# Side-chain substitutions in a nanobody designed against Mycoplasma ribonucleotide reductase

The starting design is a 119-residue nanobody that sits against a largely helical surface of a Mycoplasma ribonucleotide reductase, using all three complementarity-determining regions (CDRs) and part of its framework. All structures and outcomes here come from computational prediction, and none is a laboratory measurement.

Target sequence: MLLAYISRTNNIQNIVNKLSLDAKSIINISDNPDLILEQDFCLLTYTDFLGQIPDIVLSFLSKNSLKLKAVAGSGNRNFGRNFCGAAKKIQELYHVPIVALFELSGDDESIRNFKEFLITH

Starting nanobody: QVQLVESGGGLVQPGGSLRLSCAASGSISSFIVMGWYRQAPGEQRESVASMTRDGGTNYADSVKGRFTISRDNAKNTVALQMNSLKPEDTAVYYCHAFEYARGRQSEYWGQGTQVTVSS

Predicted starting complex, target first:
Amino acid sequence: MLLAYISRTNNIQNIVNKLSLDAKSIINISDNPDLILEQDFCLLTYTDFLGQIPDIVLSFLSKNSLKLKAVAGSGNRNFGRNFCGAAKKIQELYHVPIVALFELSGDDESIRNFKEFLITH
Amino acid sequence: QVQLVESGGGLVQPGGSLRLSCAASGSISSFIVMGWYRQAPGEQRESVASMTRDGGTNYADSVKGRFTISRDNAKNTVALQMNSLKPEDTAVYYCHAFEYARGRQSEYWGQGTQVTVSS
């Protein structure tokens, strides 16, 4: 499964680097905002300041919702109920499973489990 | 600004069918997602079906194969065809729209329509 991601800080970029996926399987949304995917993908996103979906993610999904099959999030648990709010909202709106929720840059076990999901689906 | 008005709810026997309709008071072109939620007494509101602006459809597992969401762009309406209804489908059904316009994310909700499935 392709991984499409967006990173505002280093947290998601660190997760993506630790995944060590084939470069063909990874899409940076910031570098490819108008790309239309022809394959199923998982979205890895941060949450906007107010617990909202980032605007660039909404724009990307407006063109790519048919191939969205899973969502993952990274966030700060200090935000309480807003922790990974974008991923939770995407699950609600698009009826896709959340396959991972990372705190900041995640831990090795969570990253290993997420990699296994991406390789086997 | 935008008003959503549901219709088509009612009482039906198990195995029956209902068609819900949601009319928007204005253009639906700015809506990224339109769809249906439901809430049974004592339960949390849950998403049932949705349609994206590009025509993608999504369903809760509990309704897949029985419910069909559709859109009429000329009438600015979204419909939910509900077949093979079960007592577990009894709930208030709400039309929902998610809008992204001018850098702002907004949600609109209808008042709800009661669906009751009972023998």
């Amino acid at each position: 499964m392709l991984l499409a991601y967006i990173s505002r800080t280093n947290n998601i970029q660190n997760i993506v680097n630790k995944l060590s996926l084939d470069a063909k399987s990874i899409i940076n949304i910031s570098d490819n905002p108008d790309l239309i995917l022809e394959q199923d993908f998982c979205l890895l996103t941060y949450t906007d300041f107010l617990g909202q979906i980032p605007d660039i993610v909404l724009s990307f999904l407006s063109k790519n919702s048919l191939k969205l099959k899973a969502v993952a999030g990274s966030g700060n648990r200090n935000f309480g109920r807003n922790f990974c709010g974008a991923a939770k909202k995407i699950q609600e709106l698009y009826h896709v499973p959340i396959v991972a929720l990372f705190e900041l840059s995640g831990d090795d076990e969570s990253i290993r489990n997420f990699k296994e999901f991406l390789i086997t689906h | 600004q935008v008003q959503l008005v549901e219709s088509g709810g009612g009482l039906v026997q198990p195995g029956g069918s209902l068609r819900l309709s949601c009319a928007a008071s204005g253009s639906i072109s700015s809506f990224i997602v339109m769809g249906w939620y439901r809430q049974a007494p004592g339960e949390q509101r849950e998403s049932v079906a949705s349609m994206t602006r590009d025509g993608g459809t999504n369903y809760a597992d509990s309704v897949k194969g029985r419910f069909t969401i559709s859109r009429d762009n000329a009438k600015n309406t979204v419909a939910l065809q509900m077949n093979s209804l079960k007592p577990e489908d009894t709930a208030v059904y709400y039309c929902h729209a998610f809008e992204y316009a001018r850098g702002r994310q907004s949600e609109y909700w209808g008042q709800g329509t009661q669906v009751t499935v009972s023998s």

Residues are numbered sequentially along each chain, without an antibody numbering scheme. The nanobody's Ile32, Phe98, Tyr100 and Gln105 gather around target Leu58, while its Val33, Thr52 and Asn58 rest against target Tyr94. Hydrogen bonds link CDR2 to target Ser65 and the framework to target Glu92 and His95, and nanobody Glu107 forms a salt bridge with target Lys89. Every substitution below is made in the nanobody, and each variant is built from and compared with the working design, the best one so far.

1. With Ile32→Gly and Asn58→Leu in place, the nanobody is predicted to bind far more weakly than the starting design. Ile32 in CDR1 packs against target Leu58, and Asn58 in CDR2 against target Tyr94 and His95, but the variant has no reliable pose. Glycine removes a hydrophobic side chain and leucine replaces a polar one; either could be responsible.

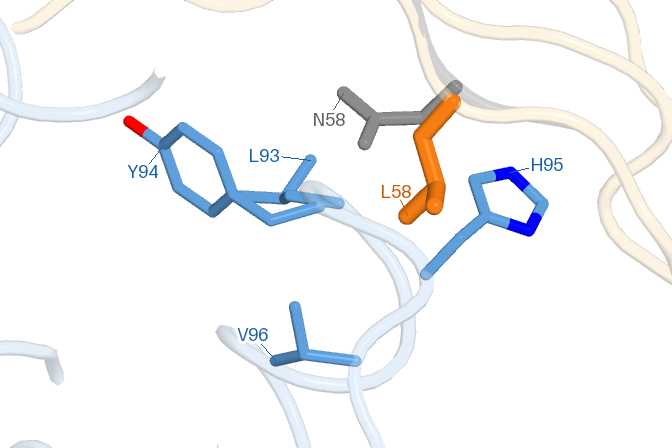
Asn58→Leu, laid onto the earlier design's pose, near target Leu93, Tyr94 and His95, with the old side chain gray, the new one orange and target residues blue. Each close-up shows one of several predicted models, with close polar atoms joined by dashes; the text follows the consensus of the predictions, so the two can differ.

2. Val33→Arg sharply reduces predicted binding. Valine in CDR1 lies against target Tyr94, whereas the arginine variant cannot be placed with confidence. A long, charged side chain probably fits poorly where a compact one meets the aromatic ring.

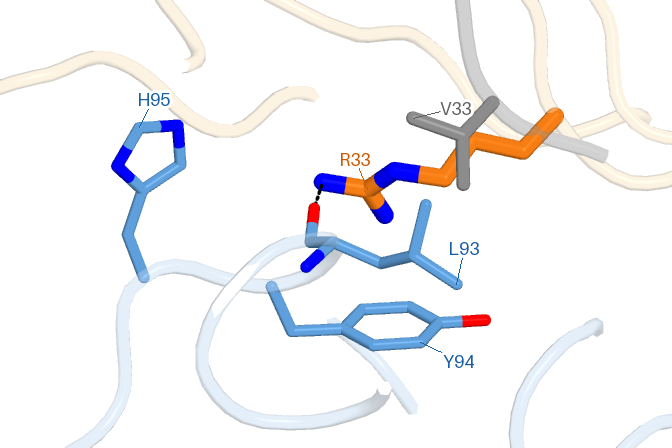
Val33→Arg beside target Leu93, Tyr94 and His95.

3. The prediction for Tyr100→Leu is a gain in binding. Tyrosine in CDR3 hydrogen-bonds to target Asp55 and packs against both it and Leu58; leucine keeps only the Leu58 contact. Elsewhere, nanobody Arg53 gains a hydrogen bond to target Ser62, and nanobody Asp54 to the backbone of target Ser65. The smaller side chain may let CDR2 settle more closely, and this variant becomes the working design.

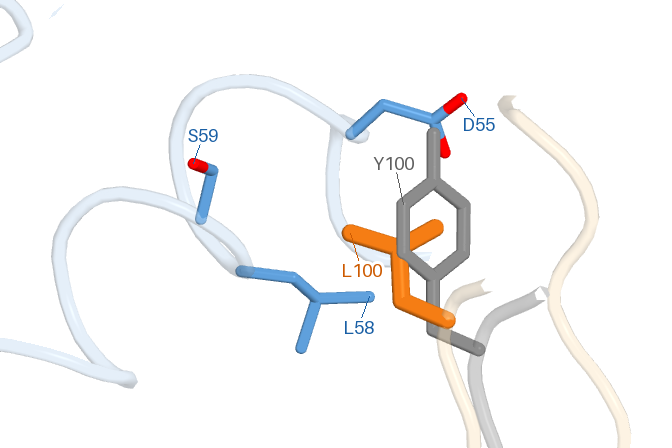
Tyr100→Leu beside target Asp55, Leu58 and Ser59.

4. With Gly103→Arg, modelled binding is much weaker than for the working design. This CDR3 glycine only grazes target Asp55. Although arginine could in principle pair with that carboxylate, no dependable pose emerges, perhaps because the loop needs glycine's flexibility.

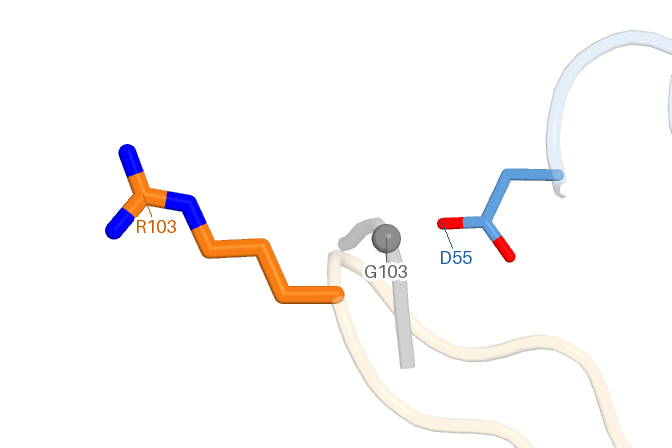
Gly103→Arg near target Asp55.

5. The Gln105→Phe variant is expected to engage the target far less well. Glutamine in CDR3 packs against target Gln52 and Leu58 and hydrogen-bonds to target Asp55 and the Ile53 backbone. A phenyl ring cannot supply those bonds, which may explain why the variant lacks a well-defined pose.

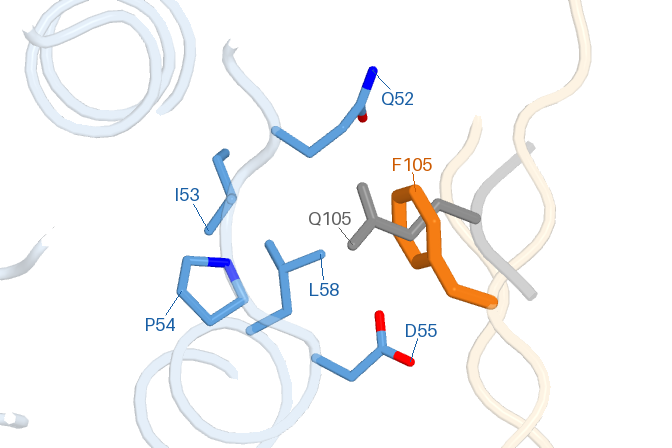
Gln105→Phe among target Gln52, Ile53, Asp55 and Leu58.

6. The computed outcome of Thr57→Ile is an improvement. Neither residue at this CDR2 position makes steady contact with the target, but nanobody Asp54 gains packing against target Ser62 and a hydrogen bond to the target Asn64 backbone. The effect is presumably indirect, through the shape of the loop. Ile57 joins Leu100 in the working design.

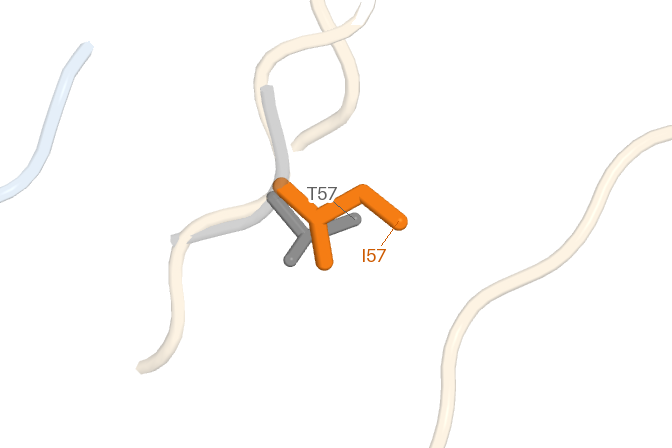
Thr57→Ile, with no target residue close enough to be drawn.

7. Carrying Val33→Arg and Gly56→Ala, the nanobody is predicted to fall far short of the working design. Val33 now packs against target Leu93 as well as Tyr94, and Gly56 in CDR2 brushes target Ser65 and Leu66. The variant has no credible pose. Since Arg33 alone had the same effect earlier, little can be inferred about the alanine.

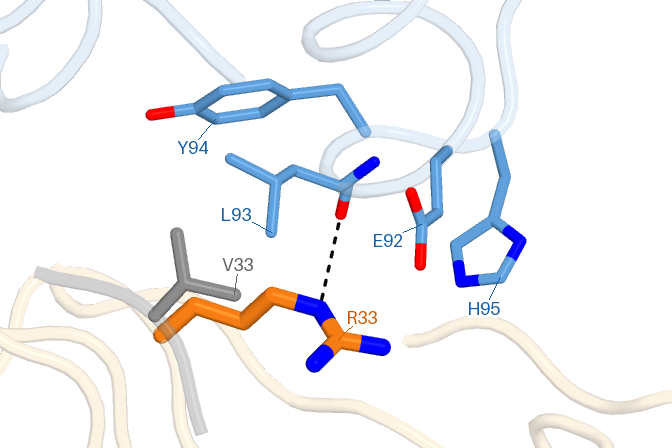
Val33→Arg beside target Glu92, Leu93, Tyr94 and His95.

8. Together, Ser50→Ile and Gly103→Ser greatly reduce predicted binding and leave the pose uncertain. Ser50 in CDR2 hydrogen-bonds to the backbone of target Leu93, which an isoleucine side chain cannot do, while serine at 103 may restrict the loop near target Asp55. The two effects cannot be separated.

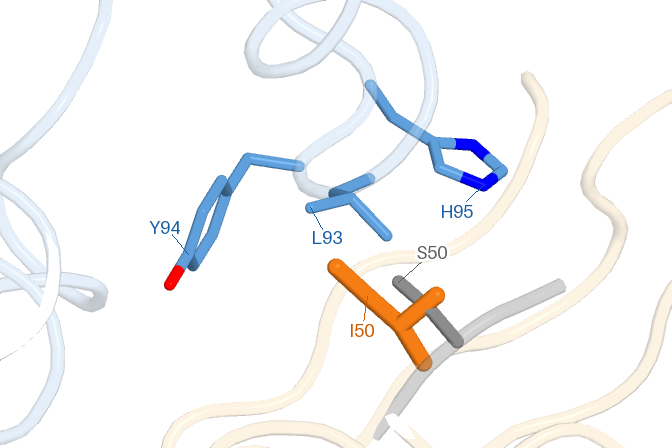
Ser50→Ile beside target Leu93, Tyr94 and His95.

9. For Asn58→Ala, the prediction is a loss of binding. Alanine retains the contact with target His95 but gives up asparagine's packing against target Tyr94. Its methyl group is probably too short to reach both rings.

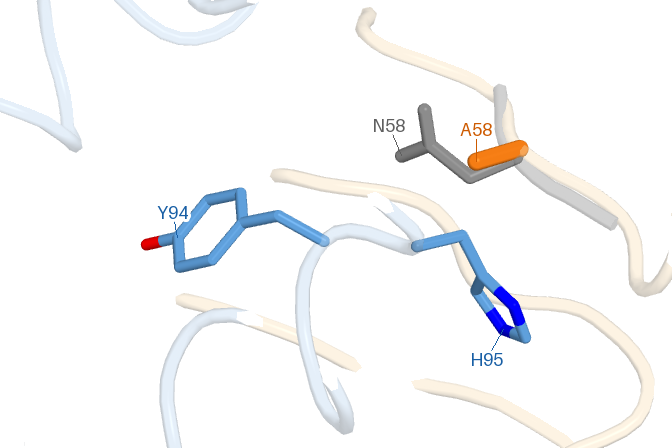
Asn58→Ala beside target Tyr94 and His95.

10. With Gly56→Ser and Asn58→Glu, computed binding is far weaker, and no reliable pose is found. Serine adds bulk where glycine skims target Ser65 and Leu66, and glutamate brings length and charge to the contact with target Tyr94 and His95. Either or both may disturb CDR2.

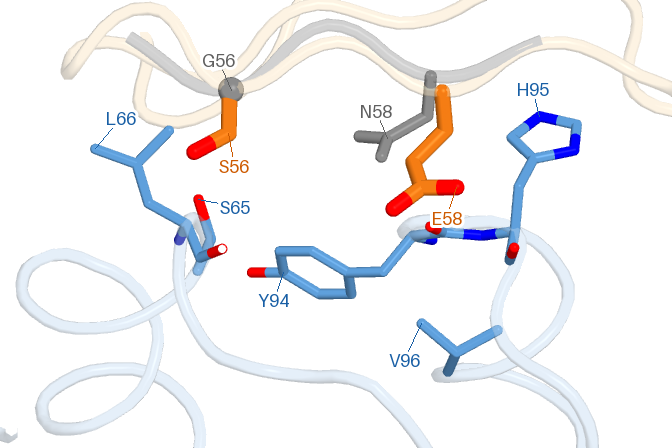
Asn58→Glu and Gly56→Ser, laid onto the earlier design's pose, near target Ser65, Leu66, Tyr94 and His95.

11. The Ile32→Thr variant is expected to engage the target much less well. Isoleucine packs against target Leu58, whereas threonine yields no settled pose. Threonine keeps the branching but is shorter and polar, suggesting that this site needs a substantial hydrophobic side chain, a reading consistent with the earlier glycine variant.

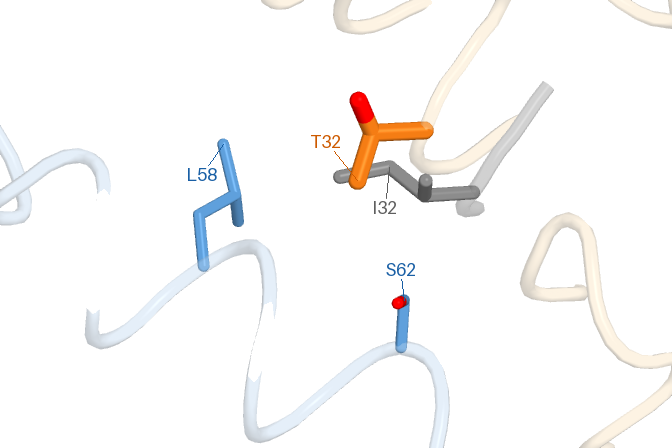
Ile32→Thr beside target Leu58 and Ser62.

12. The modelled result of Val33→Phe is a large loss. Valine's packing against target Leu93 and Tyr94 gives way to an uncertain pose. Because both hydrophobic phenylalanine and charged arginine fare badly here, limited space is the likeliest common cause.

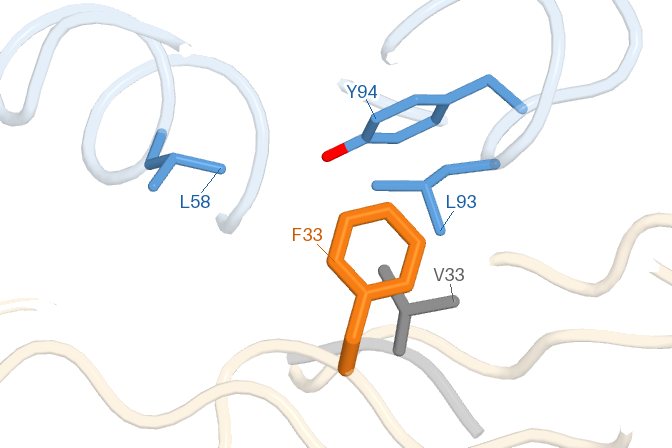
Val33→Phe near target Leu58, Leu93 and Tyr94.

13. With Tyr59→Leu, the nanobody is predicted to bind far less well than the working design. Both residues at this CDR2 position make only marginal contact with target His95, although nanobody Ser47 loses its packing against target Glu92. These contacts do not account for so large a drop; tyrosine may support the nanobody's own structure.

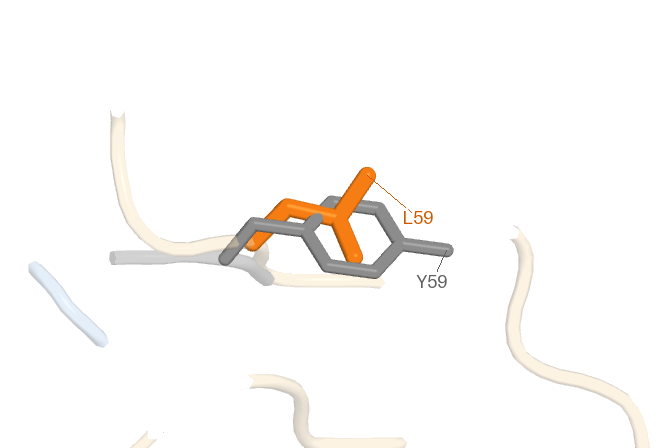
Tyr59→Leu, with no target residue close enough to be drawn.

14. Asp54→Thr steeply lowers predicted binding. Aspartate in CDR2 packs against target Ser62, Lys63 and Ser65, and hydrogen-bonds to the Ser65 side chain and the backbone of Asn64 and Ser65. The threonine variant has no dependable pose, probably because a hydroxyl on a branched side chain cannot reproduce the carboxylate's network.

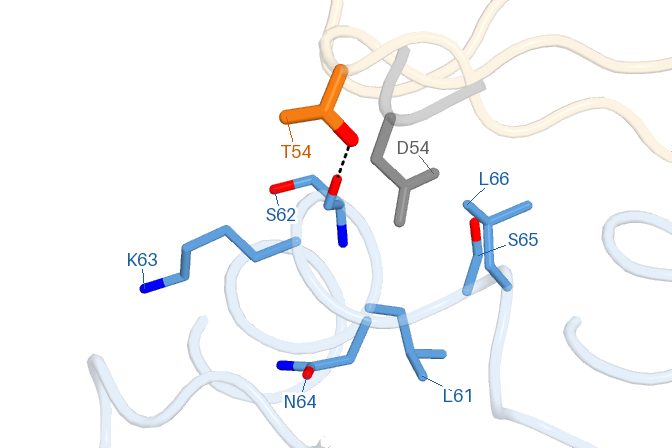
Asp54→Thr beside target Ser62, Lys63, Asn64 and Ser65.

15. The prediction for Gly56→Gln is a large loss of binding. Glycine lies just within reach of target Ser65 and Leu66, and the glutamine variant cannot be placed reliably. Tight space or a turn that requires glycine would explain this, and would also fit the variants containing alanine or serine here.

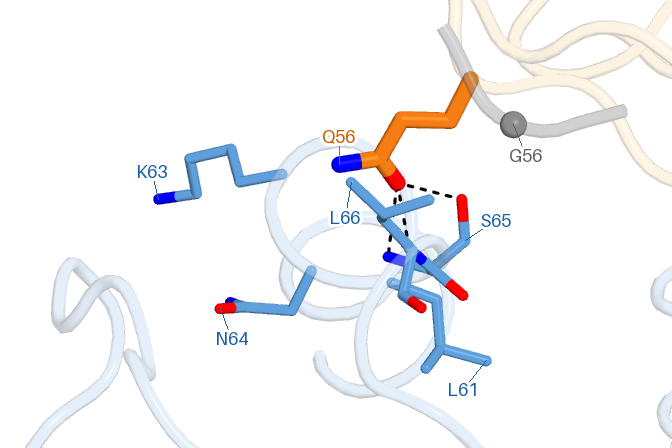
Gly56→Gln near target Asn64, Ser65 and Leu66.

16. With Leu100→Ile, modelled binding is much weaker. Leucine packs against target Leu58, but its isomer gives no well-defined pose. Isoleucine branches closer to the backbone than either leucine or the original tyrosine, so shape seems to matter here in addition to hydrophobicity.

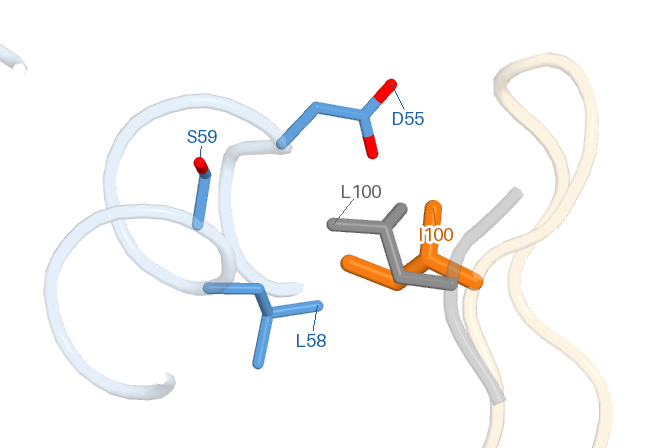
Leu100→Ile beside target Asp55, Leu58 and Ser59.

17. The Phe98→Arg variant is expected to engage the target far less well. Phenylalanine in CDR3 spans target Leu58, Lys89 and Leu93, while arginine reaches only Leu58. Nanobody Val33, Leu100 and Gln105 also lose packing against target Tyr94, Leu58 and Gln52, respectively. The ring apparently organizes this hydrophobic patch, where a positive charge near target Lys89 is likely to be unfavorable.

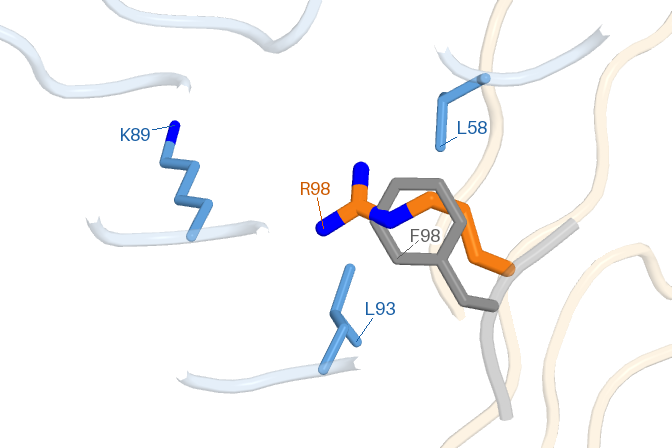
Phe98→Arg beside target Leu58, Lys89 and Leu93.

18. The computed outcome of Thr52→Ser with Ser106→Thr is an improvement. In CDR2, serine keeps threonine's hydrogen bond to target Ser65 but sheds its packing against target Ser65 and Tyr94, and nanobody Asn58 gains a hydrogen bond to that tyrosine's backbone. Position 106 in CDR3 makes no steady target contact with either residue. Removing a methyl group may let CDR2 adjust, but neither substitution can be credited alone. Both are retained.

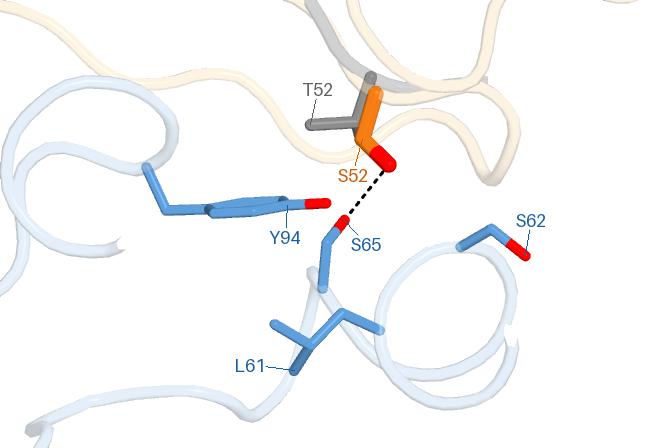
Thr52→Ser near target Leu61, Ser62, Ser65 and Tyr94.

This last variant is the best design overall, combining Thr52→Ser, Thr57→Ile, Tyr100→Leu and Ser106→Thr. It is predicted to bind far better than the starting design, and its interface is modelled with confidence.

Final nanobody: QVQLVESGGGLVQPGGSLRLSCAASGSISSFIVMGWYRQAPGEQRESVASMSRDGGINYADSVKGRFTISRDNAKNTVALQMNSLKPEDTAVYYCHAFELARGRQTEYWGQGTQVTVSS

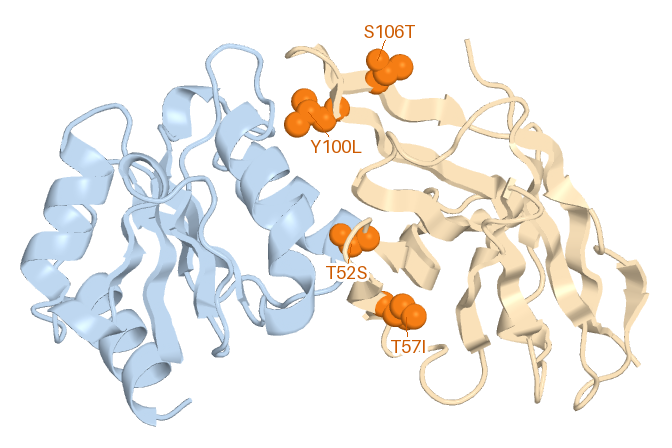
The whole final complex, with the target pale blue, the nanobody pale orange and side chains that differ from the start as orange spheres.

Against this target, the predictions favor closely fitted hydrophobic side chains over target Leu58, Leu93 and Tyr94: isoleucine at nanobody position 32, a compact valine at 33, an aromatic ring at 98 and leucine at 100. Around them they favor polar groups able to reach the target's backbone, namely Asp54 at target Asn64 and Ser65, Asn58 at target Tyr94, and Gln105 at target Ile53. The final model also keeps hydrogen bonds from nanobody Ser50 to target Leu93, Ser52 to target Ser65, and Tyr37 and Ser47 to target Glu92, along with the salt bridge from Glu107 to target Lys89, although none of these is tested in isolation.

The predictions disfavor bulk at nanobody position 33, a smaller polar residue at 32, arginine at 98, branching next to the backbone at 100, and the loss of hydrogen-bonding groups at 54, 58 or 105. They also favor keeping the nanobody's Gly56, Gly103 and Tyr59 and adopting Ile57, which suggests that residues with little direct contact help position those that carry the interface.